# Nanobody substitutions against a DUF1508 domain-containing protein

Target, a DUF1508 domain-containing protein: MPKFEVYLDRIGEYRFRLRARNGQIIAVSQGYKSKEGCMKGIESVKTNAPIARIVEIEEEHEEEAEAVT

Starting nanobody, numbered sequentially along its chain: QVQLVESGGGLVQAGGSLRLSCAASGSVSSIDIMGWYRQAPGKERELVAAINLASGNTYYADSVKGRFTISRDNAKNTVYLQMNSLKPEDTAVYYCAAKEELRDRDYWGQGTQVTVSS

Modelled complex:
């Protein structure tokens, strides 16, 4: 079964990760200062992911943006 | 694949200061947290300080709060540990470490010796 795992990172902030059925980590969150914030983040993923559009973002502006590597 | 190279260690008198640097190379955009561990002879390796590279949020061990400061450069591929008011008990090998949360992977530097004499 796929699952969200809530854990503390090494600086003591809460993160979640989404594990696929095969155990592969397929997504991780940023750090949250509170467990409640982390849990709200999971609910936001559940609400938004099914309806989210896929948009490809330009990696580099031709003007003055920094390159992303 | 991330490589970490420490520098800045050495011998210093008690009360003195040192600044450690850790330069990361390779797939550095995947790194979430960088920090410093230390290990004195006969003791377990301990987390000294760490920084979330996205938010800038930091952690410090109680034994170094107020004396050590972790920071990063604008590109976020180099982190620094400013060590002030050094004590003999700060003597250890200091290791840079990085965490990639998506792959649950740790990266380690080779270590740099810090020796604080009385």
């Amino acid at each position: 079964m796929p699952k969200f795992e809530v854990y503390l990172d090494r600086i003591g902030e809460y993160r979640f990760r989404l594990r696929a059925r095969n155990g592969q980590i397929i997504a991780v969150s940023q750090g949250y200062k509170s467990k409640e914030g982390c849990m709200k983040g999971i609910e936001s993923v559940k609400t938004n992911a099914p309806i989210a559009r896929i948009v490809e973002i330009e990696e580099e502006h031709e003007e003055e943006a920094e390159a992303v590597t | 694949q991330v490589q970490l190279v420490e520098s800045g260690g050495g011998l210093v008198q008690a009360g003195g200061s040192l600044r450690l640097s850790c330069a990361a190379s390779g797939s550095v955009s995947s790194i979430d947290i960088m920090g410093w561990y230390r290990q004195a002879p006969g003791k377990e390796r301990e987390l000294v300080a760490a920084i979330n590279l996205a938010s800038g949020n930091t952690y410090y061990a109680d034994s170094v709060k107020g004396r050590f400061t972790i920071s990063r450069d604008n590109a976020k591929n180099t982190v620094y540990l400013q060590m002030n008011s050094l004590k003999p008990e700060d003597t250890a090998v200091y290791y840079c470490a990085a965490k990639e949360e998506l792959r649950d992977r740790d990266y380690w530097g080779q270590g740099t010796q810090v020796t604080v004499s009385s």

All structures here are modeled, and every effect on binding is a prediction drawn from them, not a measurement.

## CDR2 and CDR3 at target Y7, E13 and Q30

The first mutant, N52S+E101I, is predicted to be strongly unfavorable for binding. In the starting design, N52 in the binder's CDR2 hydrogen-bonds to target E13. E101 in CDR3 hydrogen-bonds to target Y7 and lies against Y7, R15 and V28. Serine has a shorter reach than asparagine, and isoleucine has no side-chain hydrogen bond to offer, so either could matter. The mutant has no reliable docked structure and is dropped, leaving the starting sequence as the best design so far.

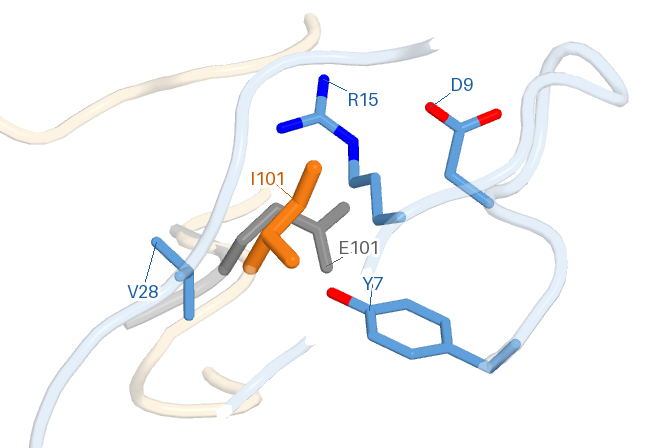
E101I laid onto the starting pose near target Y7, D9, R15 and V28, with the old side chain gray, the new one orange and target residues blue. The close-ups each come from a single predicted structure, whose polar contacts are dashed; the text goes by what most predictions agree on, which may be fewer bonds.

K99E+E101Y renders the binder much less sticky toward the target in the model. K99 in CDR3 rests against target R10, positive beside positive, so glutamate might seem a natural partner there. However, tyrosine at 101 removes an acid beside target R15 and adds a bulky ring. The model cannot place this mutant with confidence, so the two effects stay unresolved.

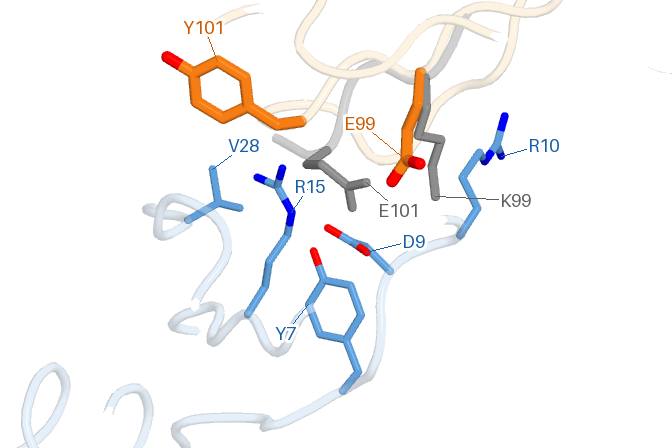
E101Y and K99E laid onto the starting pose, with target Y7, D9, R10, R15 and V28.

A54S+A98Q is expected to impair binding severely. A54 in CDR2 only grazes target Q30, and A98 in CDR3 only grazes target R10, yet no dependable pose emerges. Such faint contacts do not explain the result, though the larger glutamine could disturb the base of CDR3.

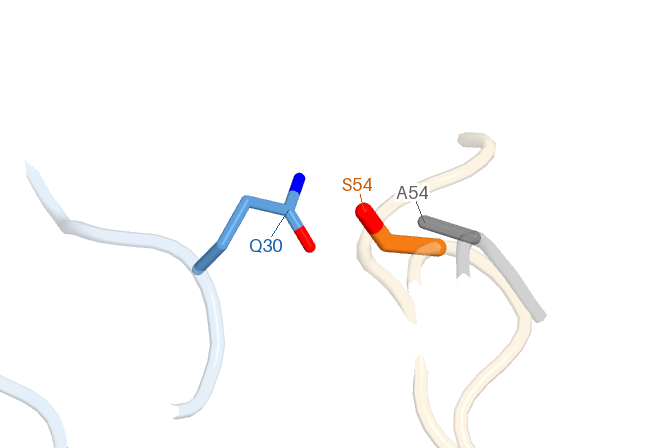
A54S laid onto the starting pose beside target Q30.

For N52Q+E101L, the prediction is highly unfavorable. Glutamine keeps the amide that N52 presents to target E13 but moves it farther out. Leucine could suit target V28, though it cannot replace the hydrogen bond from E101 to target Y7. The binding mode becomes uncertain, and as in the first mutant, both polar contacts are under suspicion.

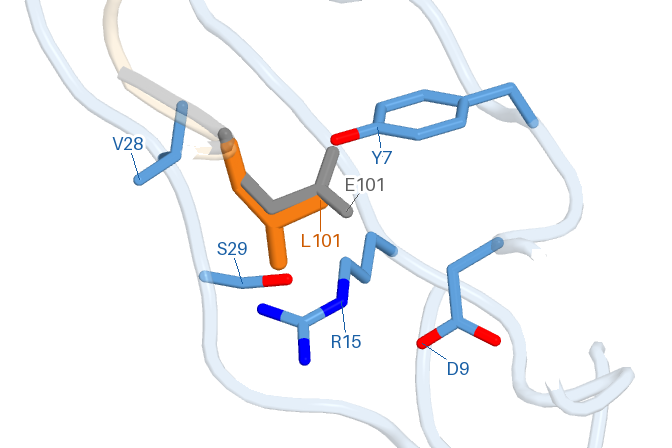
E101L laid onto the starting pose among target Y7, D9, R15, V28 and S29.

## Around target E13 and I11

N52D+N57M leaves the binder far less sticky in the prediction. Both CDR2 asparagines hydrogen-bond to target E13, and N57 also nestles against it. Aspartate brings a negative charge toward that carboxylate, while methionine has no side-chain donor. Losing both donors plausibly explains why the model finds no convincing complex.

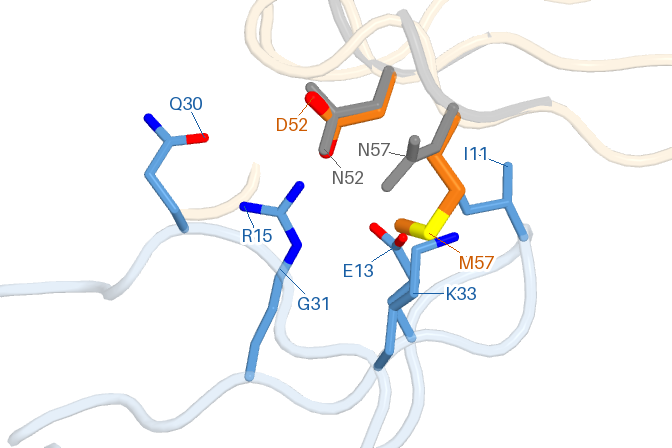
N57M and N52D laid onto the starting pose, with target I11, E13, R15, Q30, G31 and K33.

N57W+D104E probably impairs binding greatly, according to the model. Tryptophan puts a large, rigid ring where a small amide meets target E13. D104 in CDR3 merely brushes target R17 and I25, and glutamate preserves its charge. The tryptophan is the likelier problem, but the pair is untested separately and yields no trustworthy pose.

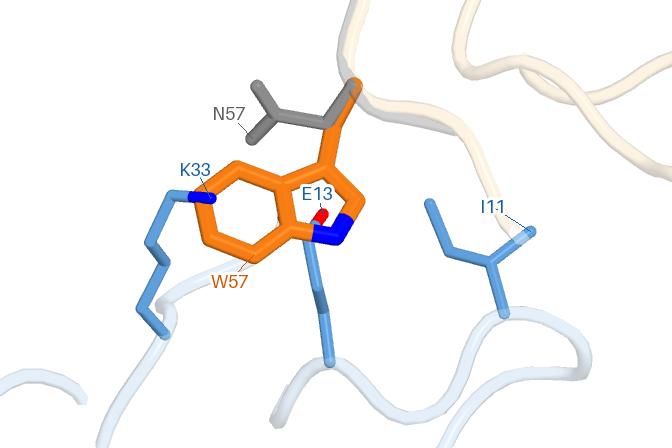
N57W laid onto the starting pose near target I11, E13 and K33.

The computed effect of I33R+E101N is strongly unfavorable. I33 in CDR1 lies across target D9, R10 and I11. Arginine could pair with D9, but it also brings positive charge toward R10 and gives up a compact hydrophobic surface. Asparagine at 101 is polar, but shorter than glutamate and uncharged. The mutant does not settle into a clear binding mode.

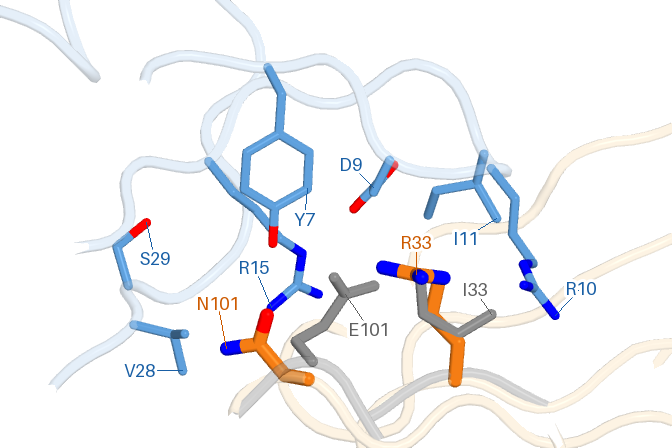
I33R and E101N laid onto the starting pose, with target Y7, D9, R10, I11, R15, V28 and S29.

S29M+A50G makes the binder stickier toward the target in the model. Position 29 in CDR1 has no persistent target contact as either serine or methionine, and position 50 in CDR2 only skims target I11 as either alanine or glycine. Elsewhere, binder N57 gains contact with target K33, while framework L47 loses contact with target R10. Removing a methyl group may let CDR2 settle differently, but the contacts offer no clear explanation. Both substitutions are carried forward in the new best design so far.

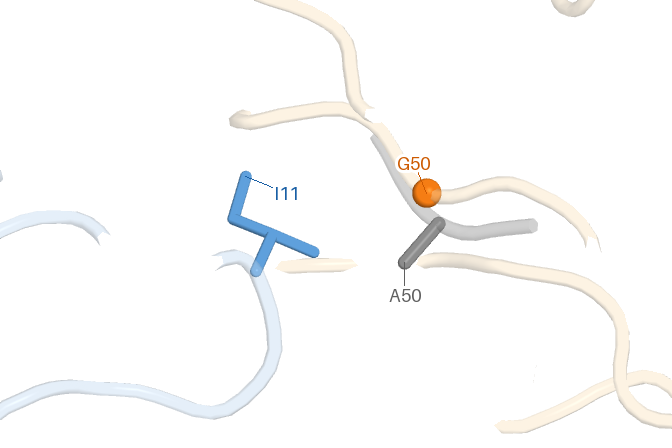
A50G beside target I11.

## CDR2 and the target's I25–V28 patch

N57E+L102W is predicted to impair binding heavily. N57 now hydrogen-bonds to target E13 and touches target K33, so a glutamate there could attract the lysine but would face another acid. L102 in CDR3 covers target A27 and V28, a patch of small hydrophobic residues that may not accommodate tryptophan. No well-defined pose is available to tell these possibilities apart.

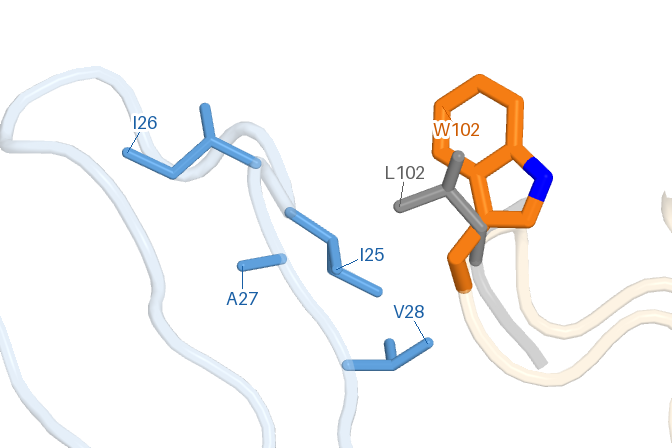
L102W laid onto the earlier design's pose over target I25, I26, A27 and V28.

Y59T+L102I comes out unfavorable for predicted binding. Threonine at CDR2 position 59 keeps the tyrosine's contact with target I11 and adds a hydrogen bond to its backbone. Isoleucine at 102 keeps target A27 and V28 and also reaches I25. Against these gains, binder D32 in CDR1 loses its salt bridge with target R15. That loss, or the missing aromatic surface at 59, may outweigh the new contacts, and the pair is not kept.

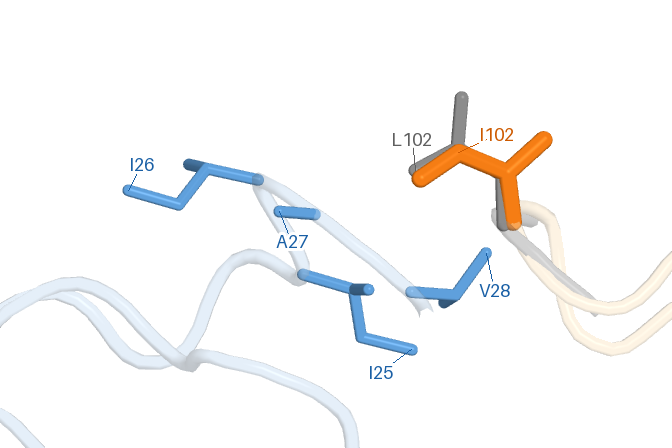
L102I against target I25, I26, A27 and V28.

With S55N+L102E, the modeled binder is much less sticky. S55 in CDR2 makes only glancing contact with target E13, and asparagine is a modest change. Glutamate at 102 would put a charge against the nonpolar target A27 and V28, where shedding its water is costly. That seems the more likely cause, although the mutant cannot be docked reliably.

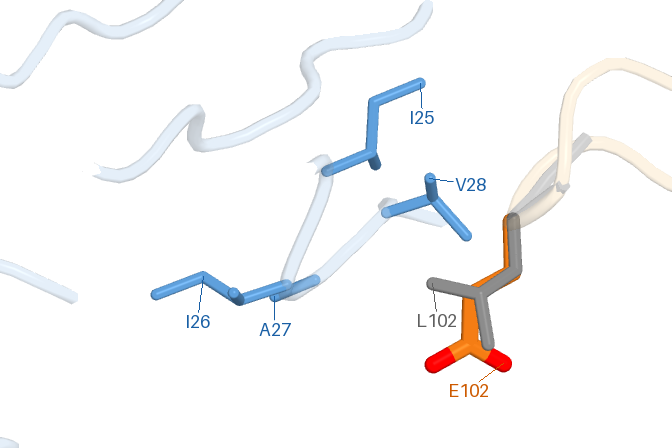
L102E laid onto the earlier design's pose over target I25, I26, A27 and V28.

I51W+N57M is expected to weaken binding. CDR2 position 51 stays at the fringe of target I11 even as tryptophan. Methionine at 57 lies against target I11 and E13, replacing the asparagine's hydrogen bond to E13 and its contact with K33. The salt bridge from binder D32 to target R15 also disappears. Nonpolar contact appears to be a poor trade for these polar interactions.

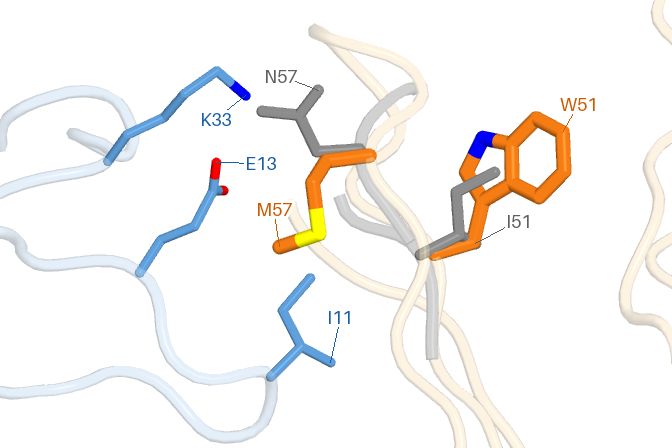
N57M and I51W, with target I11, E13 and K33.

## The contacts with target R15, E13 and I11

N57S+E101V is computed to be very unfavorable for binding. Serine keeps the hydrogen bond to target E13 but loses contact with K33. Valine touches target R15 and V28 and removes an acid from the vicinity of target D9, but gives up both the hydrogen bond and the packing with Y7. Binder D32 also loses its salt bridge to target R15, and binder L102 leaves target A27. Every replacement of E101 so far has fared badly, suggesting that its carboxylate matters, though each comes with a second substitution.

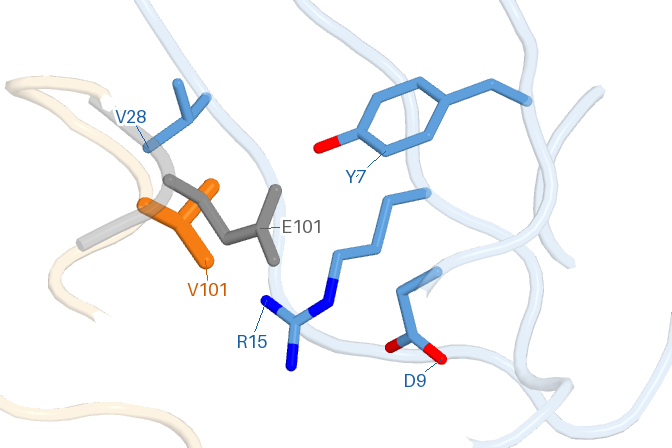
E101V among target Y7, D9, R15 and V28.

I51L+Y59V renders the binder less sticky in the prediction. Leucine at 51 remains marginal to target I11, and valine at 59 still rests on it. Binder K99 no longer has its charge close to target R10, but the salt bridge between binder D32 and target R15 is lost again. Both smaller residues tried at 59 accompany this loss, so the tyrosine ring may help hold the binder's orientation.

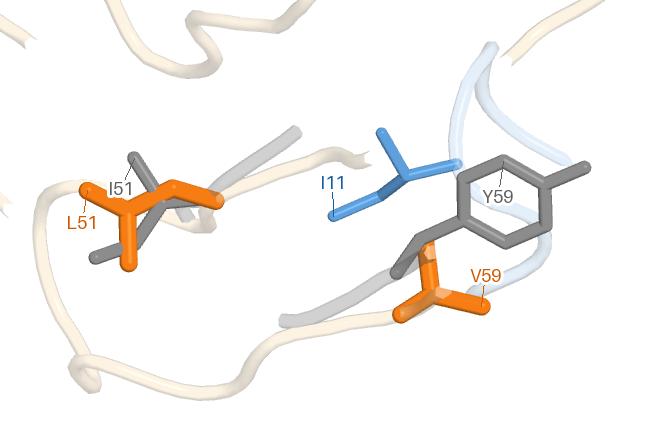
Y59V and I51L beside target I11.

D32E+N57W probably impairs binding severely, going by the model. Glutamate retains the charge that D32 uses to pair with target R15, but its extra length may change the geometry. Tryptophan again displaces the small amide at target E13 and K33. Both mutants containing N57W lack a credible pose, which points toward the ring without clearing D32E.

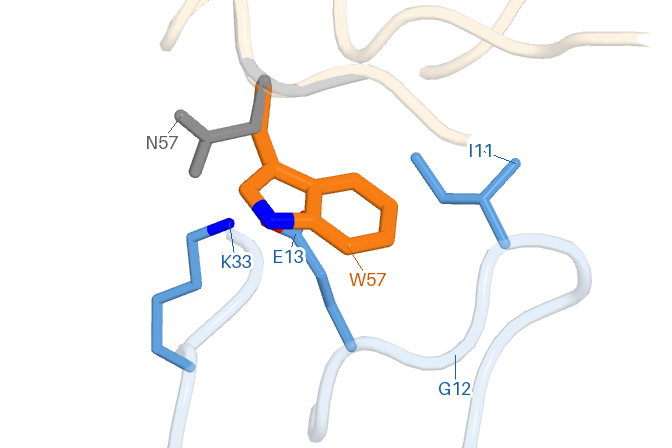
N57W laid onto the earlier design's pose near target I11, G12, E13 and K33.

The forecast for D32E+E101T is strongly unfavorable. This pair alters both binder acids beside target R15, lengthening one and removing the other. Threonine has a hydroxyl, but may be too short to reach target Y7 as glutamate does. The model gives no settled complex, and the S29M+A50G design remains the best so far.

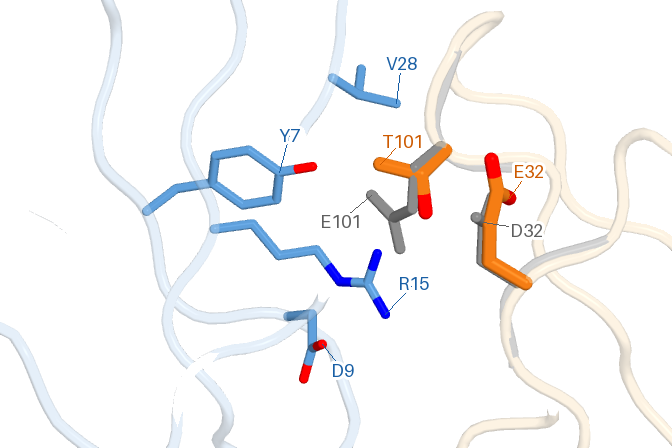
E101T and D32E laid onto the earlier design's pose, with target Y7, D9, R15 and V28.

## The target's R10 loop and its surroundings

S55R+K99R makes the modeled binder stickier toward the target. Where S55 scarcely meets target E13, arginine reaches the backbone of target G31 and hydrogen-bonds to it. R99 still lies against target R10 and now has positive charge near both R10 and R17. Arginines can stack despite their like charges, which may make this tolerable.

Elsewhere, binder N52 gains a hydrogen bond to target Q30, and binder E101 gains a salt bridge with target R15. Binder N57 shifts its packing from target K33 to E13, and binder I33 loses contact with target R10. The added polar contacts plausibly account for the gain, though neither arginine can be credited alone. Both are carried forward in the new best design so far.

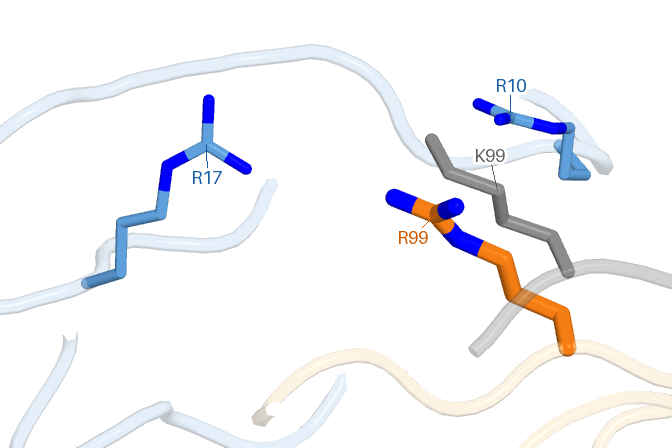
K99R near target R10 and R17.

G50Y+L102M is predicted to impair binding greatly. Tyrosine extends from position 50 onto target R10 and I11, while binder I33 regains target R10 and binder R55 forms a salt bridge with target E13. However, methionine at 102 keeps only I25 of the target I25, A27 and V28 that leucine now covers. Binder E101 loses its packing with target V28, and binder N57 with target E13. The new ring may push the binder off the strands, or methionine may simply fit them poorly.

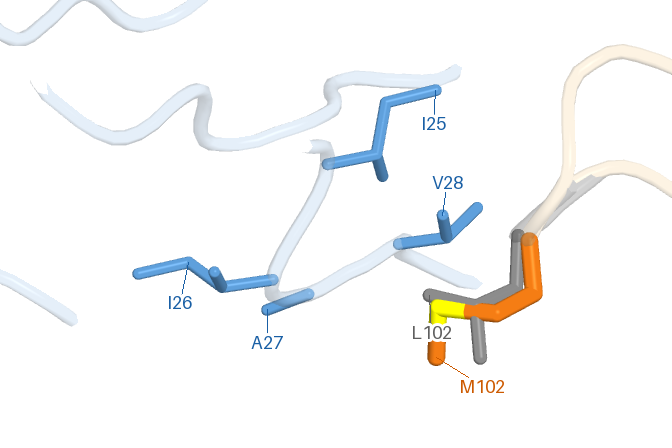
L102M near target I25, I26, A27 and V28.

I33A+D104R is highly unfavorable in the prediction. Alanine removes most of the side chain that I33 lays against target D9 and I11. D104 sits at the edge of target R17, R19 and I25, so arginine there would replace an acid with a positive charge near two others. Either could explain why the mutant cannot be positioned with any certainty, and it is dropped.

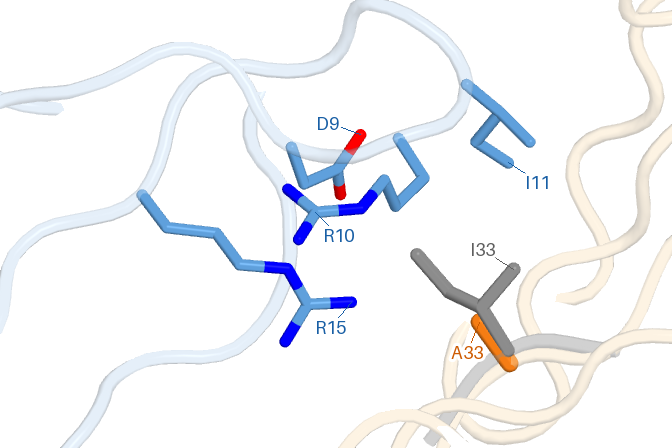
I33A laid onto the earlier design's pose, with target D9, R10, I11 and R15.

## The whole interface

The best design overall carries S29M+A50G+S55R+K99R. It is predicted to bind far better than the starting nanobody, and its interface is modeled with confidence.

Final nanobody: QVQLVESGGGLVQAGGSLRLSCAASGSVMSIDIMGWYRQAPGKERELVAGINLARGNTYYADSVKGRFTISRDNAKNTVYLQMNSLKPEDTAVYYCAAREELRDRDYWGQGTQVTVSS

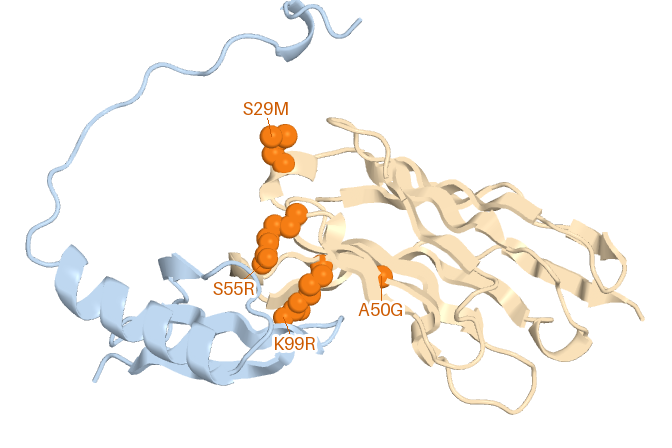
The final complex, with the target pale blue, the binder pale orange and the side chains that differ from the start shown as orange spheres.

The predictions favor a binder whose CDR3 offers acids to the target's arginines and a medium-sized hydrophobic side chain to its nonpolar patch. Binder E101 pairs with target R15 and hydrogen-bonds to Y7, despite the nearby D9. Binder D106 pairs with target R10, though that position is never varied. Binder L102 covers target I25, A27 and V28, and arginine at 99 is accommodated against target R10.

In CDR2, the predictions favor hydrogen-bonding side chains: N57 for target E13, N52 for target Q30 and the long R55 for the backbone of target G31. Around target I11, they favor hydrophobic cover from binder I33 and Y59, with a small residue at 50. Binder M29 is retained without a direct role in contact. The starting salt bridge from binder D32 to target R15 is lost in several weaker mutants, but it is not among the final contacts either, so it may be dispensable.

The predictions argue against removing the acid at 101, placing acids or bulky hydrophobic residues opposite target E13, and replacing leucine at 102. They also disfavor shrinking binder positions 33 or 59, enlarging 50, and putting a positive charge at 104. Because every substitution is tested as half of a pair, these preferences are inferences, best supported at positions 57, 101 and 102, where several different replacements all accompany weaker predicted binding.